The target was a bacterial HD domain-containing protein, or possibly a single domain of it. The site was a patch of helices and neighbouring loops where aromatic and aliphatic side chains lay beside a group of lysines and arginines.

Target sequence: MGKETEGLVGFLHKCRAIKETIRYSNNDLVERKDTVASHSWRASEIGVLLAPYLEDKGVSSSKVTNMLVLHDLLEIESPEVEALGHRDKKAKVKREQEVAKTLFEGYEGEWKDSAQLLLTEFLEQTTLEAKIAKAIENYESNMHVIEEVEPIKDPEHRKLTIDYIERRRGIIPIIDELIDIQLKEIEEVSTTQ

Starting design, a 63-residue minibinder: MPRLYRDFNAIKDELIKAATPMEVFFMYMLDDWFDEVDDPGLRRELEDAMERLAERLERRAAQ

The predicted pose of the binder on its target:
């Protein structure tokens, strides 16, 4: 019991890294830098606030929120990145599952087994909860981009950004509503320049 | 040039310096999208979009 608790505390110290990890590289042109922890916090907040609408459809809001809290812990271990044109999707999935295991190597306890199951489910993207969690974290990331209040001037970039956001439609009605509002926000930013 | 992931550290700073904030976010959006796409046609479209952006940034960085 004591050794499991000491291990848990050691792991929690390791998690400090995501409080300091800057998203979107260190581009000084971005006025407000986003950290992995701050992104995860707002994504999880959305999960909590959506609880009634998820539960109404039989979705476990606690599972969705737990996945959101943990989803970017993989950022503690920075994986090597392959060029887009040479990626093998099966190899990528296997590598991500291996990183999820490596993250917890050397620790023991039911707490790590539970966390590994949540991360594995999130990465597999087969359950409704996992798909909703992914949609929510995407939505939060897009909120940050929109809040920078910079128009998307390139027509190709605007079209692809809209298509990127639209691909999360059809998962569950509350997400469709969020998407509708987000697309309207993007249009408003683009037209005020 | 679609080697942004493997060669990112080698040319990343020059690409990032040449990019606007929205172009940086666009690069990350394309990367995330590509990770989830199975359709070969769409994968090629995303690769082409990234390549066009990278070429634009390389030209800007060379100036």
């Amino acid at each position: 019991m004591g050794k499991e608790t000491e291990g848990l505390v050691g792991f929690l110290h390791k998690c400090r890294a995501i409080k300091e990890t800057i998203r979107y590289s260190n581009n000084d042109l971005v006025e407000r830098k986003d950290t992995v922890a701050s992104h995860s916090w707002r994504a999880s907040e959305i999960g909590v606030l959506l609880a009634p609408y998820l539960e109404d459809k039989g979705v476990s809001s606690s599972k969705v929120t737990n996945m959101l809290v943990l989803h970017d812990l993989l950022e503690i271990e920075s994986p090597e990145v392959e060029a887009l044109g040479h990626r093998d999707k099966k190899a990528k999935v296997k590598r991500e599952q291996e990183v999820a295991k490596t993250l917890f190597e050397g620790y023991e306890g039911e707490w790590k087994d539970s966390a590994q199951l949540l991360l594995t489910e999130f990465l597999e993207q087969t359950t409704l909860e996992a798909k909703i969690a992914k949609a929510i974290e995407n939505y939060e990331s897009n909120m940050h981009v929109i809040e920078e209040v910079e128009p998307i001037k390139d027509p190709e970039h605007r079209k692809l950004t809209i298509d990127y956001i639209e691909r999360r439609r059809g998962i569950i009605p509350i997400i469709d509503e969020l998407i509708d509002i987000q697309l309207k926000e993007i249009e408003e930013v683009s037209t005020t320049q | 040039m679609p080697r942004l992931y493997r060669d990112f550290n080698a040319i990343k700073d020059e690409l990032i310096k040449a990019a606007t904030p929205m172009e940086v976010f666009f690069m990350y959006m394309l990367d995330d999208w590509f990770d989830e796409v199975d359709d070969p046609g769409l994968r090629r479209e995303l690769e082409d979009a990234m390549e066009r952006l990278a070429e634009r940034l390389e030209r800007r960085a060379a100036q």

All structures and outcomes here were computed, so every statement about binding is a prediction from a modelled interface and not a measurement.

The starting binder met the target mainly through its second helix. One end was nonpolar, with binder M22, F25 and F26 lying against target residues that included Y24, V145, I152 and L160. Further along, binder M29 and W33 rested on target Y164, and the acidic D31, D35 and E36 paired with the target's basic side chains. The third helix added polar contacts. Each candidate carried one mutation in the binder and was compared with the working design, the best one up to that point.

R52V, in the third helix, was predicted to be damaging. The arginine had formed a salt bridge with target E156, whereas the short, uncharged valine made no lasting contact. New interactions appeared elsewhere, including a salt bridge from binder E45 to target K159, but apparently did not make up for the loss. The starting sequence remained the working design.

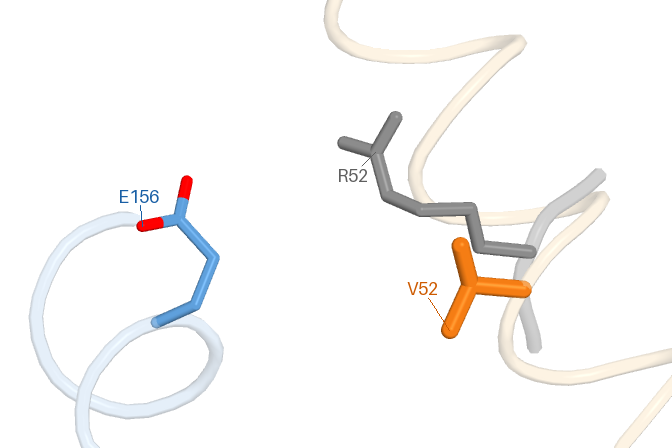
R52V is shown beside target E156, with the old side chain in gray, the new one in orange and the target's residues in blue. These views use one predicted model apiece and draw its polar contacts as dashes; the description keeps to bonds found in a majority of the models.

With Y5L, in a loop near the binder's N terminus, the modelled interaction was essentially unchanged. The tyrosine had only grazed target V81, and the leucine had no consistent partner. The aromatic ring therefore seemed to contribute little, and the mutation was not kept.

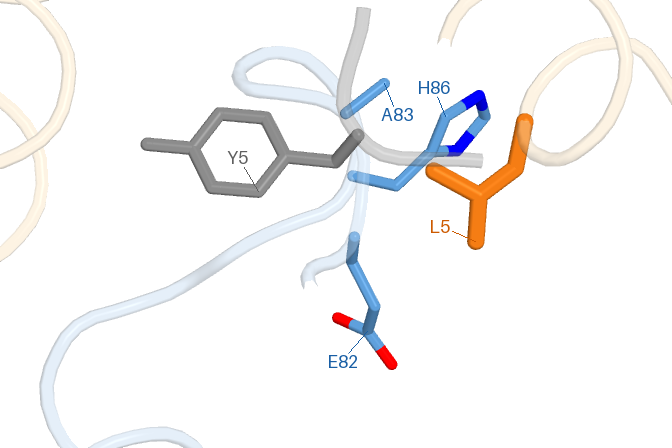
Y5L is shown near target E82, A83 and H86, with the old binder superimposed on the new pose.

R43Q was predicted to be tolerated, with no clear gain. From the third helix, the arginine had hydrogen-bonded to the backbone of target R87, while the shorter, neutral glutamine merely brushed target K89. That hydrogen bond appeared dispensable, but the working design kept its arginine.

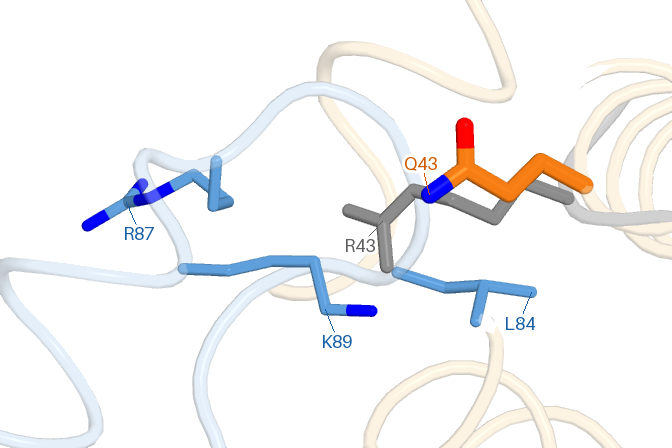
R43Q is shown with target L84, R87 and K89.

F26Y, in the second helix, made the modelled interaction stronger. The tyrosine lay against target H157 and L160 just as the phenylalanine had. Nearby, binder M22 gained contact with target H157 and binder F25 with target H144, while binder V24 lost contact with target N27. No hydrogen bond from the added hydroxyl was evident, so the benefit may have come from a small resettling of the neighbouring side chains. This candidate became the working design.

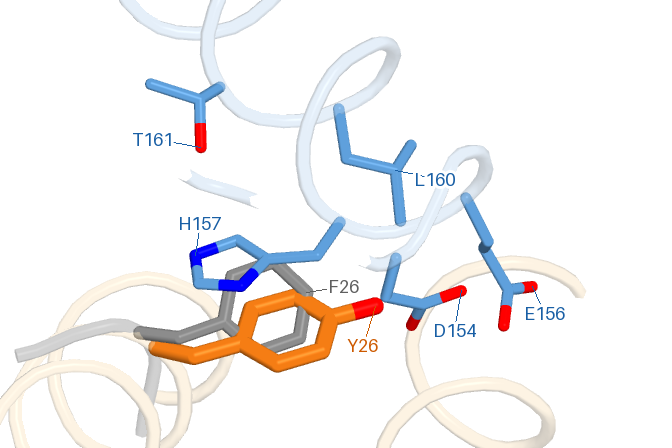
F26Y is shown among target D154, E156, H157, L160 and T161.

T20N was predicted to be severely damaging. The threonine, in the loop just before the second helix, had no persistent contact with the target, yet the asparagine variant could not be placed reliably. The contacts did not explain this. Threonine often caps the start of a helix, and although asparagine can do the same, it may have supported a different local geometry. T20 was retained.

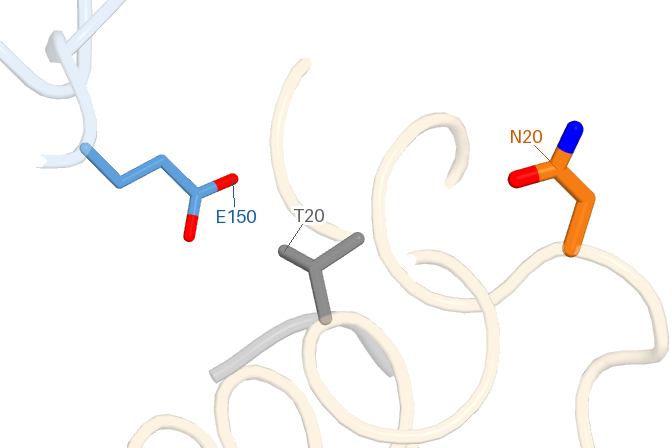
T20N is shown near target E150, with the variant overlaid on the earlier design's pose.

The modelled interaction became far weaker with D32N. The aspartate, in the second helix, had hydrogen-bonded to target Y164, and the variant gave no dependable binding pose. Asparagine is almost the same size and can still form hydrogen bonds, which pointed to the lost charge as the likely cause. A carboxylate is a better acceptor for a tyrosine hydroxyl and suits a region rich in basic residues, so D32 stayed.

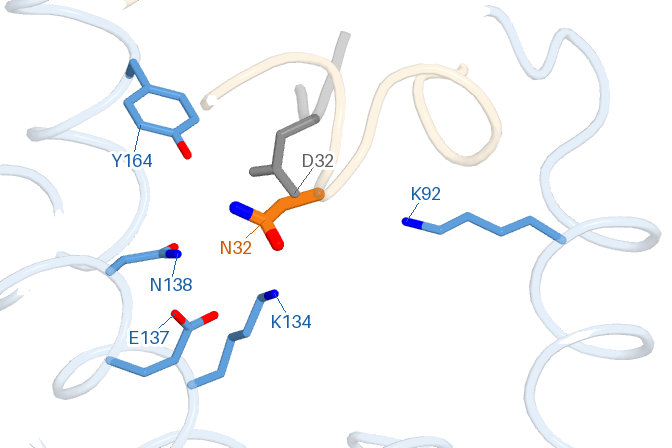
D32N is shown on the earlier design's pose, with target K92, K134, E137, N138 and Y164.

E47P was predicted to do heavy damage. In the working design the glutamate had no stable target partner, but with proline the binder's placement became uncertain. Proline lacks the backbone NH that a helix needs, so it probably distorted the third helix and the fold supporting the interface. It was discarded.

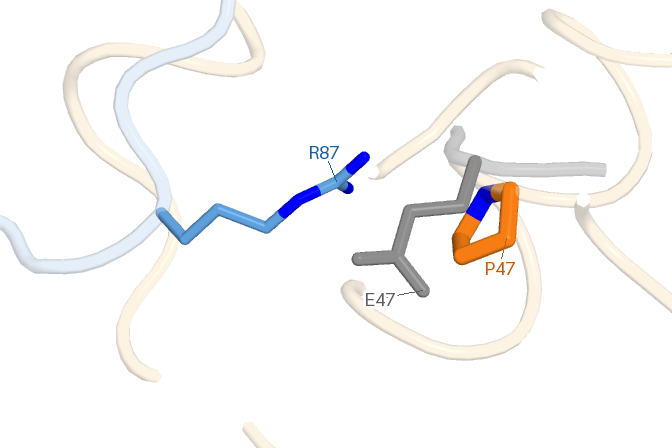
E47P is shown near target R87, with the variant placed on the earlier design's pose.

For A49L, also in the third helix, the modelled interaction was much weaker. The alanine had sat just within reach of target E156 and L160, and the leucine variant yielded no convincing arrangement of the complex. A plausible reading was that the gap had room for a methyl group but not for a larger, branched side chain. The alanine was kept.

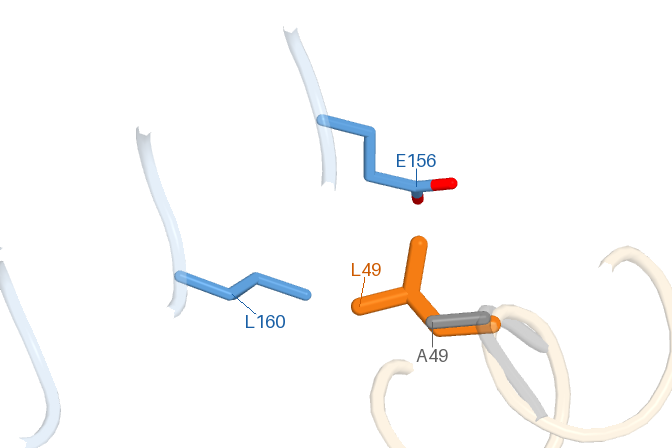
A49L is shown beside target E156 and L160, superimposed on the earlier design's pose.

P21A was predicted to be highly damaging. The proline, at the start of the second helix, had made only light contact with target L29, but the alanine variant had no well-defined pose. So small a contact hardly accounted for the result. Proline is well suited to the first turn of a helix, and its rigidity may have held this end of the binder in shape. P21 remained.

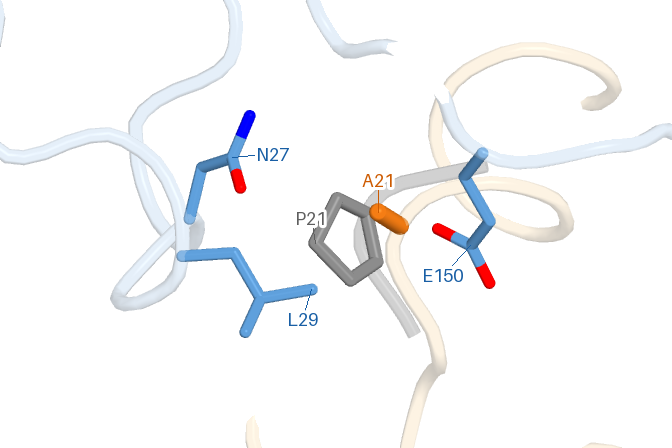
P21A is shown on the earlier design's pose, near target N27, L29 and E150.

W33F weakened the modelled interaction sharply. From the second helix, the tryptophan had spread across target L160, D163, Y164 and R167, whereas the phenylalanine variant could not be positioned with confidence. The smaller ring probably covered too little of this broad surface, suggesting that aromatic character alone was not enough. The working design held on to W33.

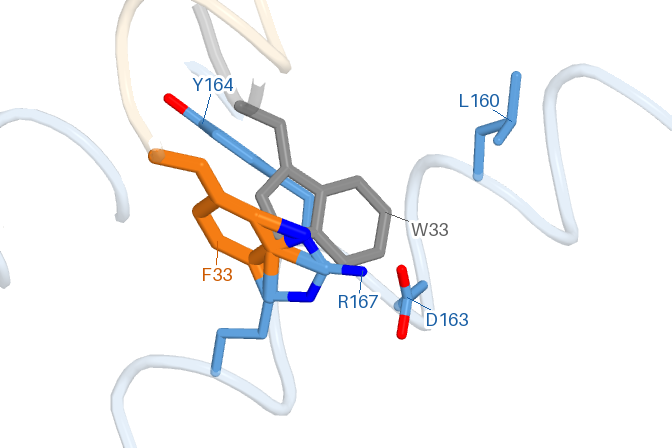
W33F is shown with target L160, D163, Y164 and R167.

F25Y, in the second helix, was predicted to be very damaging. The phenylalanine had nestled against target Y24, H144 and V145. The tyrosine still met Y24 but left the other two for target V30, P151 and H157. The original pocket may have had no room or partner for a hydroxyl, forcing the ring elsewhere. The same substitution had been favorable one position along, but here it was rejected.

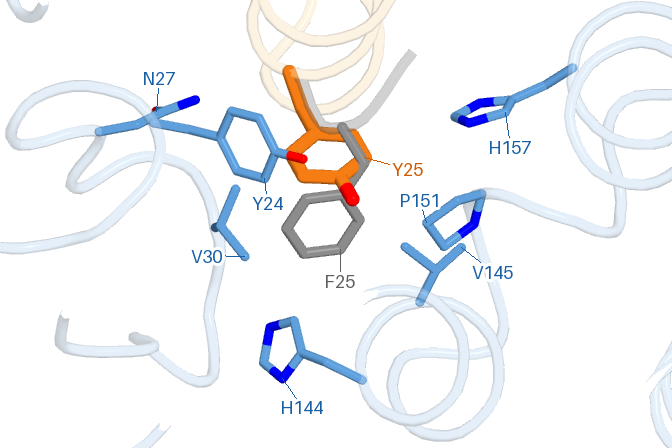
F25Y is shown among target Y24, N27, V30, H144, V145, P151 and H157.

Y5F left the modelled interaction about where it was. In the working design this loop tyrosine had lightly touched target R87, and the phenylalanine made no regular contact. The binder shifted, with its I16 meeting target N27 and its D32 forming salt bridges with target K134 and R167, to no net benefit. As with leucine, position 5 looked peripheral, and the tyrosine stayed.

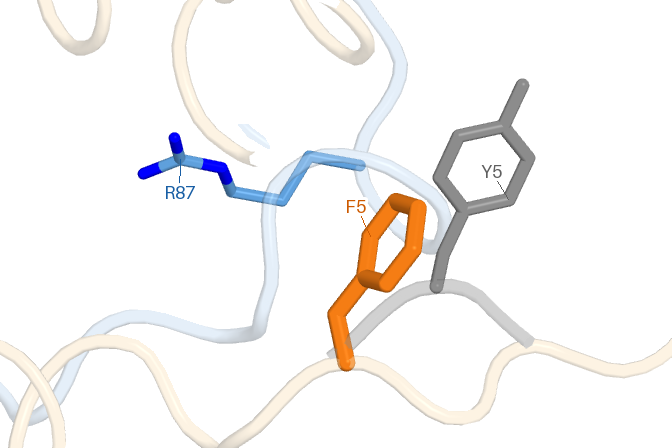
Y5F is shown near target R87.

E47D was predicted to be tolerated. Unlike the glutamate, the aspartate formed a salt bridge with target R87, and binder F8, I16 and V24 picked up contacts elsewhere. These additions brought no clear advantage, and the mutation was not adopted. The result did fit the idea that proline had harmed this position through the helix backbone.

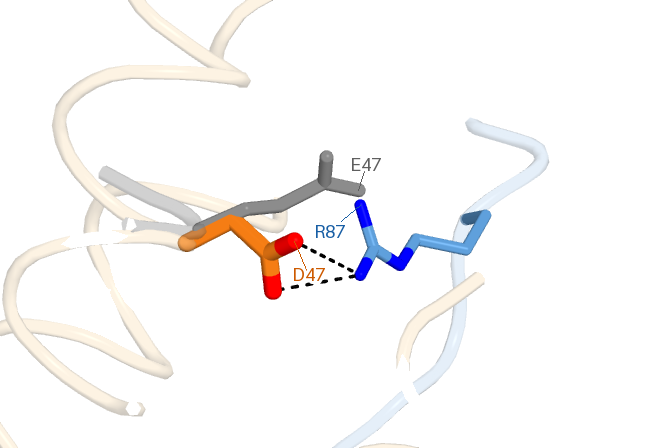
E47D is shown with target R87.

M22N, near the start of the second helix, was predicted to be advantageous. The methionine had leaned on target I152 and H157. The asparagine instead lay against target V149 and hydrogen-bonded to the backbone of target E150 and P151, while binder D38 gained contact with target K89. Loops often leave backbone groups free, and a short amide seemed to suit this one better than a flexible nonpolar chain. The mutation joined F26Y in the working design.

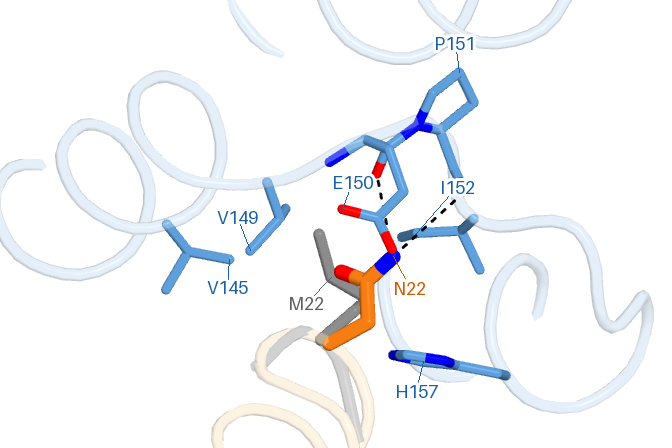
M22N is shown with target V145, V149, E150, P151, I152 and H157.

With N22E, the modelled interaction fell away steeply. The glutamate gave up the asparagine's contacts and reached the backbone of target K153 and D154, also resting against K153. The whole binder moved: its F25 left target Y24 and H144, and its Y28 left target Y24. New contacts, including a hydrogen bond from binder Y26 to target E156, did not compensate. Glutamate is longer and its side chain cannot donate hydrogen bonds, so it probably could not replace the amide. N22 was retained.

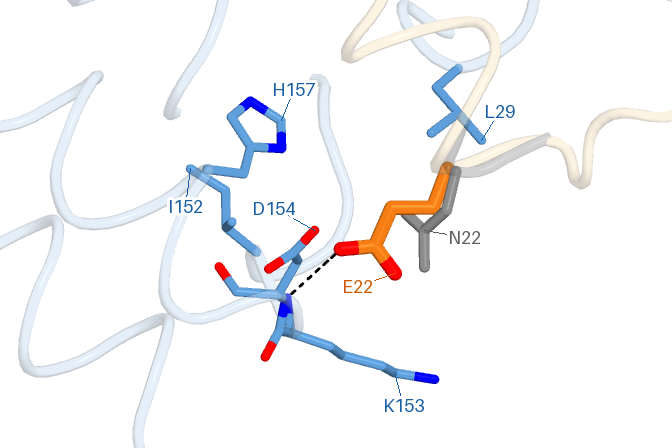
N22E is shown with target L29, I152, K153, D154 and H157, with the old binder overlaid on the new pose.

The best design overall was M22N+F26Y, which had a confidently modelled interface and was predicted to bind more strongly than the start.

Final sequence: MPRLYRDFNAIKDELIKAATPNEVFYMYMLDDWFDEVDDPGLRRELEDAMERLAERLERRAAQ

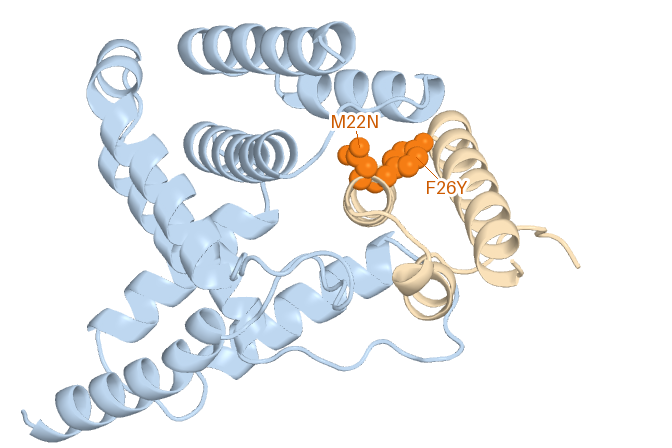
The final complex is shown with the target in pale blue, the binder in pale orange and the side chains that differ from the start as orange spheres.

For this target, the predictions favored an interface carried by the binder's second helix. They preferred a short, neutral amide at position 22 for the backbone of target E150 and P151, phenylalanine at 25 against target Y24, H144 and V145, and tyrosine at 26 against target H157 and L160. Further along, they favored aspartate at 32 for target Y164 and tryptophan at 33 across the surface from target L160 to R167. Binder D31, D35 and E36 also paired with basic target residues, although they were never varied. Around this helix, the models preferred binder T20 and P21 intact, a small residue at 49 and arginine at 52 facing target E156, while positions 5 and 43 accepted the changes tried. They argued against glutamate at 22, a hydroxyl on the ring at 25, loss of charge at 32, a smaller ring at 33, proline at 47 and added bulk at 49.